Scientist: What is the starting design, and how does it sit on its target?

The target is a PadR N-terminal domain-containing transcription regulator from Bacillales: MGNSKNEHSKDKVYVCSASAPKNLLIPCVLLLLRRMSNYGYQIVHDLVEFGFSSIDPGYVYRILRQLESEKFVQSRWEVSSGGPPKRMYSITDVGNEYLDTWSQALEKYQYTLKRFFSMYERLLFSSTENKK

The binder is an antibody Fv, numbered sequentially along its heavy and light chains: VH: EVQLQESGPSLVKPSQTLSLTCSVTGDSIDSNRWSWIRKFPGNKLEYMGYIRFSGSTFYHPSLKSRISITRDTSKNQYYLQLNSVTTEDTATYYCASLLKKVWGAGTTVTVSS VL: DIVLTQSPATLSVTPGDSVSLSCRASQSINNVLHWYQQKSHESPRLLIKYTKLLASGIPSRFSGSGSGTDFTLSINSVETEDFGMYFCQQYFQQPTTFGGGTKLEIK

Folding the sequences together gives this model.
Amino acid sequence: MGNSKNEHSKDKVYVCSASAPKNLLIPCVLLLLRRMSNYGYQIVHDLVEFGFSSIDPGYVYRILRQLESEKFVQSRWEVSSGGPPKRMYSITDVGNEYLDTWSQALEKYQYTLKRFFSMYERLLFSSTENKK
Amino acid sequence: EVQLQESGPSLVKPSQTLSLTCSVTGDSIDSNRWSWIRKFPGNKLEYMGYIRFSGSTFYHPSLKSRISITRDTSKNQYYLQLNSVTTEDTATYYCASLLKKVWGAGTTVTVSS
Amino acid sequence: DIVLTQSPATLSVTPGDSVSLSCRASQSINNVLHWYQQKSHESPRLLIKYTKLLASGIPSRFSGSGSGTDFTLSINSVETEDFGMYFCQQYFQQPTTFGGGTKLEIK
Repeated sequence: MGNSKNEHSKDKVYVCSASAPKNLLIPCVLLLLRRMSNYGYQIVHDLVEFGFSSIDPGYVYRILRQLESEKFVQSRWEVSSGGPPKRMYSITDVGNEYLDTWSQALEKYQYTLKRFFSMYERLLFSSTENKK
Repeated sequence: EVQLQESGPSLVKPSQTLSLTCSVTGDSIDSNRWSWIRKFPGNKLEYMGYIRFSGSTFYHPSLKSRISITRDTSKNQYYLQLNSVTTEDTATYYCASLLKKVWGAGTTVTVSS
Repeated sequence: DIVLTQSPATLSVTPGDSVSLSCRASQSINNVLHWYQQKSHESPRLLIKYTKLLASGIPSRFSGSGSGTDFTLSINSVETEDFGMYFCQQYFQQPTTFGGGTKLEIK
């Protein structure tokens, strides 16, 4: 009974609540970078195109650093006249291949979700009608 | 080992529908995206479209009014239909998984009266 | 549609020569470009993925380079098995398109 915890711990959260699958942001970030190289703040902004209800910018920057450490993205500092340097992120060749792997996995996941909702709807009505 | 094999008529008359079959072995068509590509006599390659394992499709805009790609998961086959063909549709037709980078051997179709 | 222009159309070489094949895109394709080899009566064979990434089982004498709109396939010390057609493909934007090809033939 007292085992429900406040979900501030990143390592434990998703098992205890109905939440979006982990790491869905990774393929979305890679896809935005396949479209064009961009700055981190713009990537955070553009992620709304995927319908996320809220996006922790800190988490997105952590994803970008992880992707860079694994050589899926690269970055360089750009100096613009009249402003501070900005970090430009670009997808790498290996990152593009990784994105394709994600695309295949997400397509299978999309199919799994379709089957889930089909069964969910059928079982709900079948229980009401007492069917097999 | 994934293998793809095209089959269908080698000769089709103008205005008829070209129908081809791709038989897939070594993988389930429920697990990939499956494409049709054709090569014209001048060695120009044209991507025609694909079907996802979910059944949704993408078609090249220039063919969208005439093309249909369908599948039969129980036979592990997918299909090309190209309506209202002309002599300009004479080509070698390939089925392929571009994500897995595997192609069939191709089948040559001549459109002639 | 994104047009890919390959040059030269034909390249005649002696085995042992090193060669470069060019592919130019009509707009930036952010390095989402693949190279294929096709010999007579065979299926296309993937050589290079994403401009530079060597496909599995492809000899290291093949390499790719370029960025933006200008891309190159290089073959260091051509072998007799390398003669045939070479195509580039962009997978950046639908519809995916192919170059017109370069025929590599024995001099």

Colleague: All structures and outcomes here are computational predictions, with no experimental measurements behind them. The Fv lies across helices of the target. Heavy R33 and R52 form salt bridges with target E107, heavy F53 rests against target E107, K108 and Y111, and heavy L99 meets target Q104. Light K49, Y50, K52 and L53 cover a largely acidic patch made of target D93, N96, E97 and D100. Light N30, V32 and F92 meet the target's stretch from L33 to R35.

Scientist: Heavy R33, in CDR-H1, makes one of those salt bridges to target E107. What does heavy R33H do?

Colleague: It comes out far behind the start in the prediction. No reliable pose emerges, so there are no new contacts to describe. Histidine is shorter than arginine and mostly neutral, which probably makes it a poor partner for the glutamate.

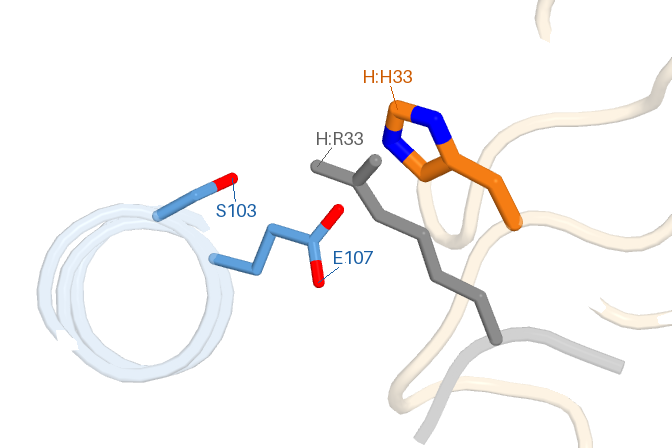
Heavy R33H beside target S103 and E107, with the old side chain gray, the new one orange and target residues blue. In every panel, a dashed line is a polar contact in that particular model; the text counts only contacts that most of the models share.

Scientist: Light N31, in CDR-L1, only grazes target D93. How about light N31D?

Colleague: This variant also falls far behind in the prediction, with its placement uncertain. The side chain keeps its size but gains a negative charge next to an aspartate, so repulsion is a likely cause.

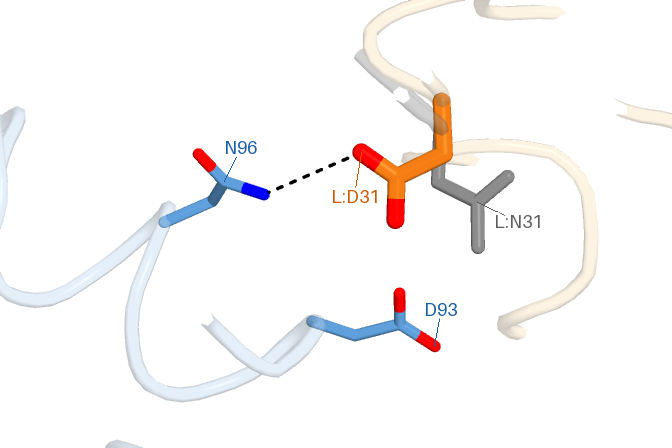
Light N31D with target D93 and N96.

Scientist: Its neighbor, light V32, rests against target R34. What happens with light V32D?

Colleague: The prediction puts it far behind, without a dependable pose. An aspartate near an arginine may look attractive, but this spot may need valine's nonpolar surface, and partly burying a charge is costly.

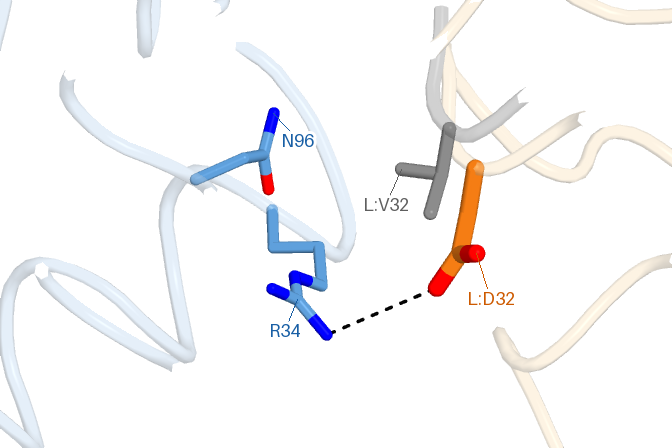
Light V32D with target R34 and N96.

Scientist: Light L53, in CDR-L2, lies against target E97. And light L53F?

Colleague: It comes out far behind in the prediction, so the start remains the best design so far. The complex has no trustworthy arrangement. Both residues are hydrophobic, which suggests that the larger, rigid ring fits poorly.

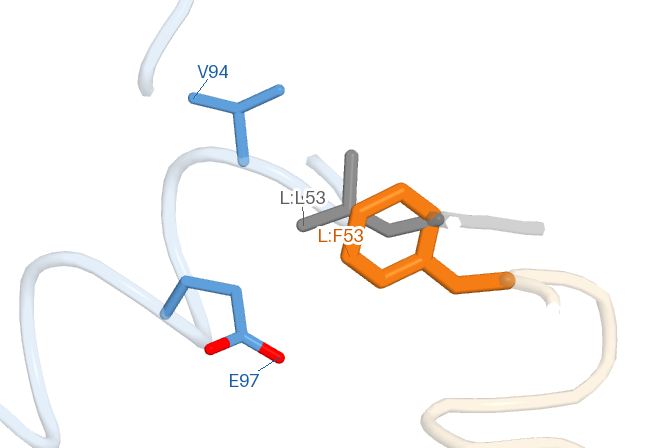
Light L53F with target V94 and E97.

Scientist: Heavy N32, in CDR-H1, has no lasting contact with the target. What comes of heavy N32D?

Colleague: That variant comes out ahead in the prediction and becomes the best design so far. The aspartate makes no steady contact either, but the light chain's contacts shift. The backbone of light N30 gains a hydrogen bond to target N96, and light N31 gains one to target D93, while light Y50 loses its packing against that aspartate. The effect seems indirect, and the contacts do not show how it arises.

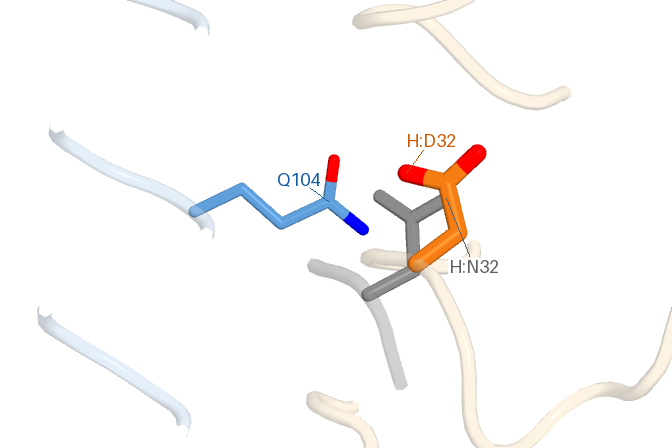
Heavy N32D with target Q104.

Scientist: With heavy N32D carried forward, light L53 sits against target D93 and V94. How does light L53Y fare?

Colleague: It lands far behind in the prediction, with no credible pose. Tyrosine adds a hydroxyl and still suffers as phenylalanine does, supporting the idea that an aromatic ring is too bulky here.

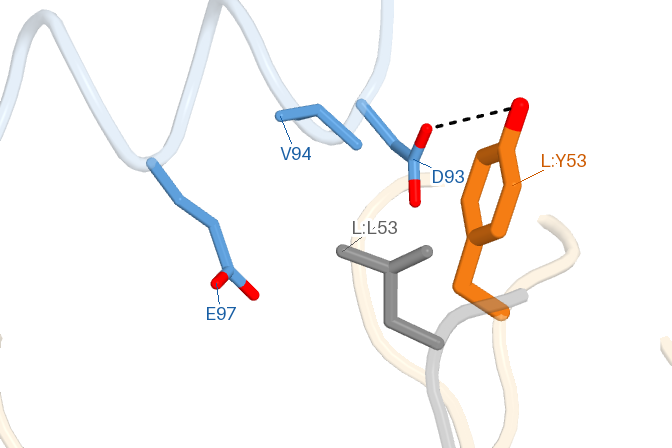
Light L53Y with target D93, V94 and E97.

Scientist: Heavy R52, in CDR-H2, lies along target E107 and forms a salt bridge with it. What about heavy R52S?

Colleague: It comes out about level in the prediction and is not kept. Serine makes a hydrogen bond to target E107, which may compensate for the lost salt bridge.

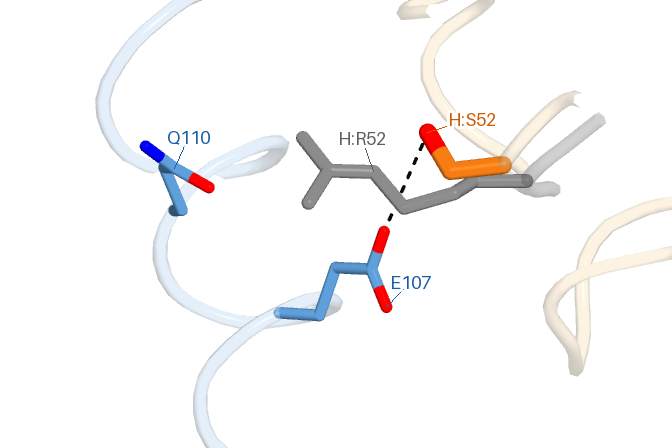
Heavy R52S with target E107 and Q110.

Scientist: And heavy R52K, replacing that same partner of target E107?

Colleague: Again the prediction is about level, and arginine stays. Lysine keeps the positive charge but hardly reaches target E107. Apparently a close salt bridge from this position is dispensable, though attraction over a longer distance may still help.

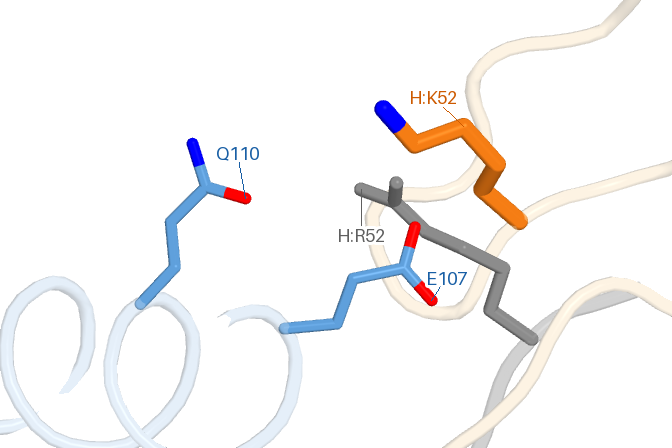
Heavy R52K with target E107 and Q110.

Scientist: Heavy R33 now both packs against target E107 and pairs with its charge. What does heavy R33K give?

Colleague: It draws roughly even with the best design so far in the prediction and is not adopted. Lysine keeps the packing on target E107 without the salt bridge. A long, positive side chain seems sufficient, and histidine does not offer that.

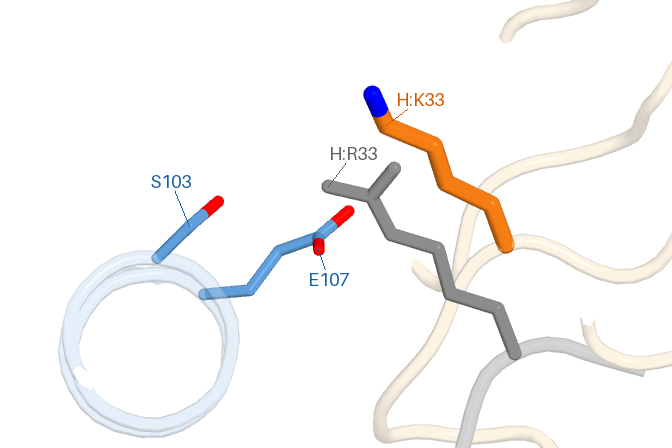
Heavy R33K with target S103 and E107.

Scientist: Light Y50, in CDR-L2, lies across target N96, E97 and D100, with a hydrogen bond to D100. How does light Y50H do?

Colleague: It comes out behind in the prediction. Histidine keeps that hydrogen bond and the packing on target N96 and E97, but no longer packs against D100. Light N30 loses its bond to target N96, light N31 its bond to target D93, and light K52 a salt bridge to the same aspartate. Heavy R33 does gain a hydrogen bond to target S103. Tyrosine's larger ring probably helps seat the neighboring light-chain residues.

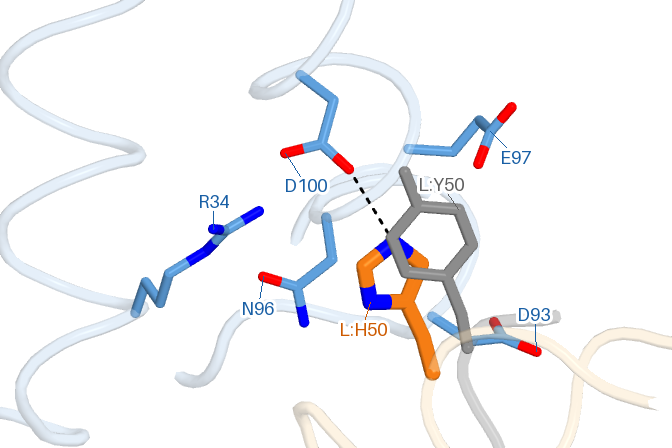
Light Y50H with target R34, D93, N96, E97 and D100.

Scientist: Light Y91, in CDR-L3, just brushes target R34. What follows from light Y91G?

Colleague: The variant comes out ahead in the prediction, so the change joins heavy N32D in the best design so far. Glycine also makes only glancing contact with target R34, while light Y50 regains its packing on target D93. Removing a bulky, little-used ring may let the nearby loops settle more comfortably.

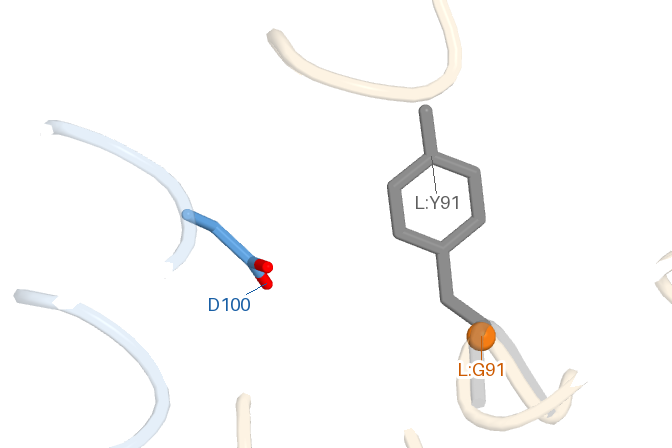
Light Y91G with target D100.

Scientist: In that design, heavy R52 still has its salt bridge to target E107. What about heavy R52T?

Colleague: This one falls behind in the prediction. Threonine holds no consistent contact with the target. It supplies neither lysine's charge nor the hydrogen bond seen with serine, perhaps because its branched side chain orients the hydroxyl differently.

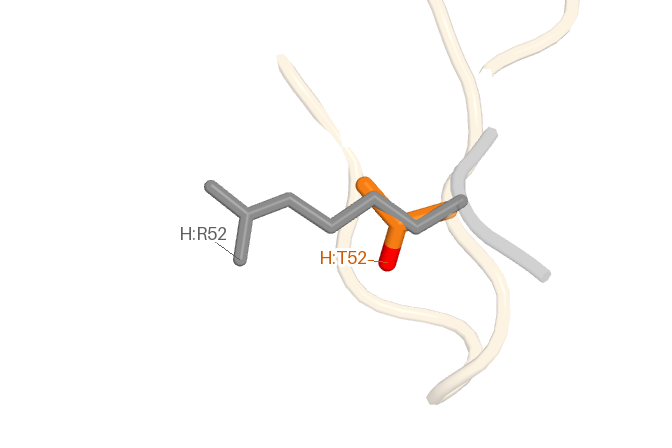
Heavy R52T, with the old binder laid onto the new pose and no target residue near enough to draw.

Scientist: Heavy R33 retains its packing and salt bridge with target E107. And heavy R33S?

Colleague: The prediction places it behind the best design so far. Serine scarcely reaches target E107. Taken with histidine and lysine, it suggests that this position needs length and positive charge, though these variants do not separate the two.

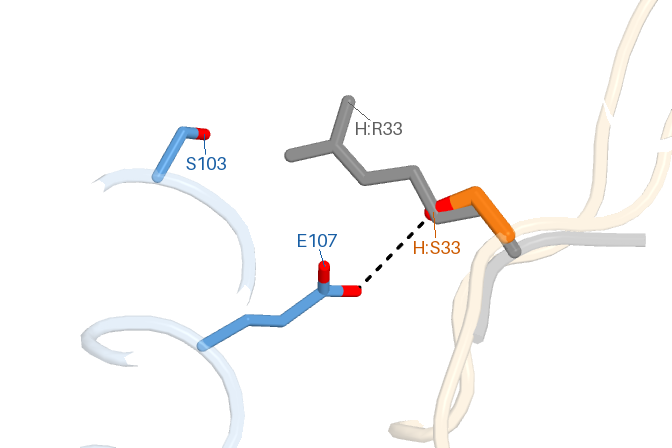
Heavy R33S with target S103 and E107.

Scientist: Light K52, in CDR-L2, has a salt bridge to target D93. What does light K52S do?

Colleague: It comes out ahead in the prediction and is carried forward. Serine replaces the salt bridge with a hydrogen bond to target D93. A flexible lysine pays a price for being held still and shedding water, so a short polar side chain may engage this aspartate more cheaply.

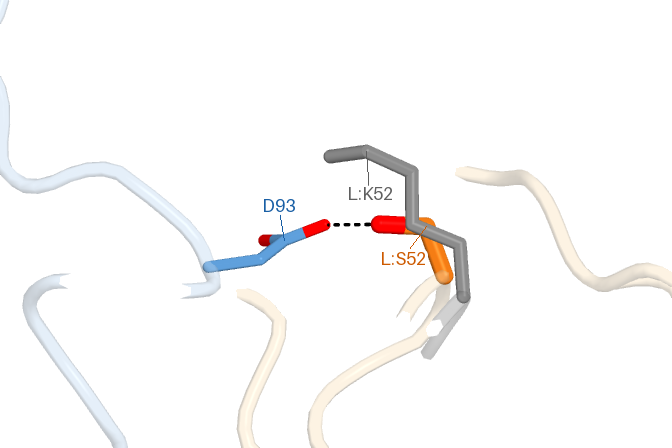
Light K52S with target D93.

Scientist: With that change in place, heavy R52 packs and pairs with target E107. How does heavy R52S fare on this background?

Colleague: It is about level in the prediction once more, so arginine is retained. Serine hydrogen-bonds to target E107, and light V32 gains packing on target N96. These contacts seem to offset the loss without improving on it.

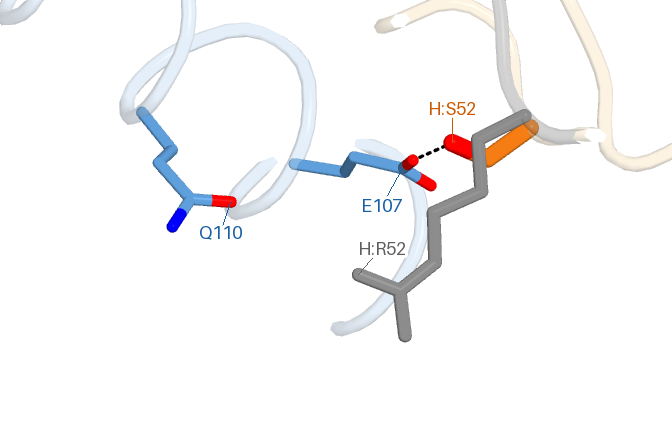
Heavy R52S with target E107 and Q110.

Scientist: Which design is best overall?

Colleague: The one with heavy N32D and light K52S/Y91G. It comes out far ahead of the start in the prediction, and its interface is modelled with confidence.

Its sequence is: VH: EVQLQESGPSLVKPSQTLSLTCSVTGDSIDSDRWSWIRKFPGNKLEYMGYIRFSGSTFYHPSLKSRISITRDTSKNQYYLQLNSVTTEDTATYYCASLLKKVWGAGTTVTVSS VL: DIVLTQSPATLSVTPGDSVSLSCRASQSINNVLHWYQQKSHESPRLLIKYTSLLASGIPSRFSGSGSGTDFTLSINSVETEDFGMYFCQQGFQQPTTFGGGTKLEIK

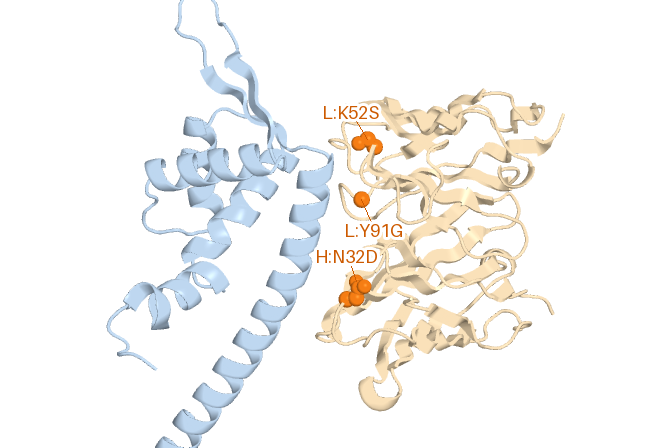
The whole final complex, with the target pale blue, the binder pale orange and side chains that differ from the start as orange spheres.

Scientist: So what does this target want from a binder?

Colleague: Around target E107, the predictions favor a long, positive side chain at heavy 33, either arginine or lysine. Heavy 52 is more forgiving, accepting arginine, lysine or serine. Heavy F53 and S54 cover target Y111 and heavy L99 meets target Q104, though no variant tests them.

At the acidic patch, the predictions favor tyrosine at light 50, leucine at light 53, and neutral hydrogen-bond donors facing target D93: asparagine at light 31 and serine at light 52. Light K49's salt bridge to target E97 and light N30's bonds to the target backbone persist, also untested. Valine suits light 32, against target R34. Where direct contact is slight or absent, glycine is favored at light 91 and aspartate at heavy 32.

The predictions argue against aspartate at light 31 or 32, aromatic rings at light 53, histidine at light 50, histidine or serine at heavy 33, and threonine at heavy 52.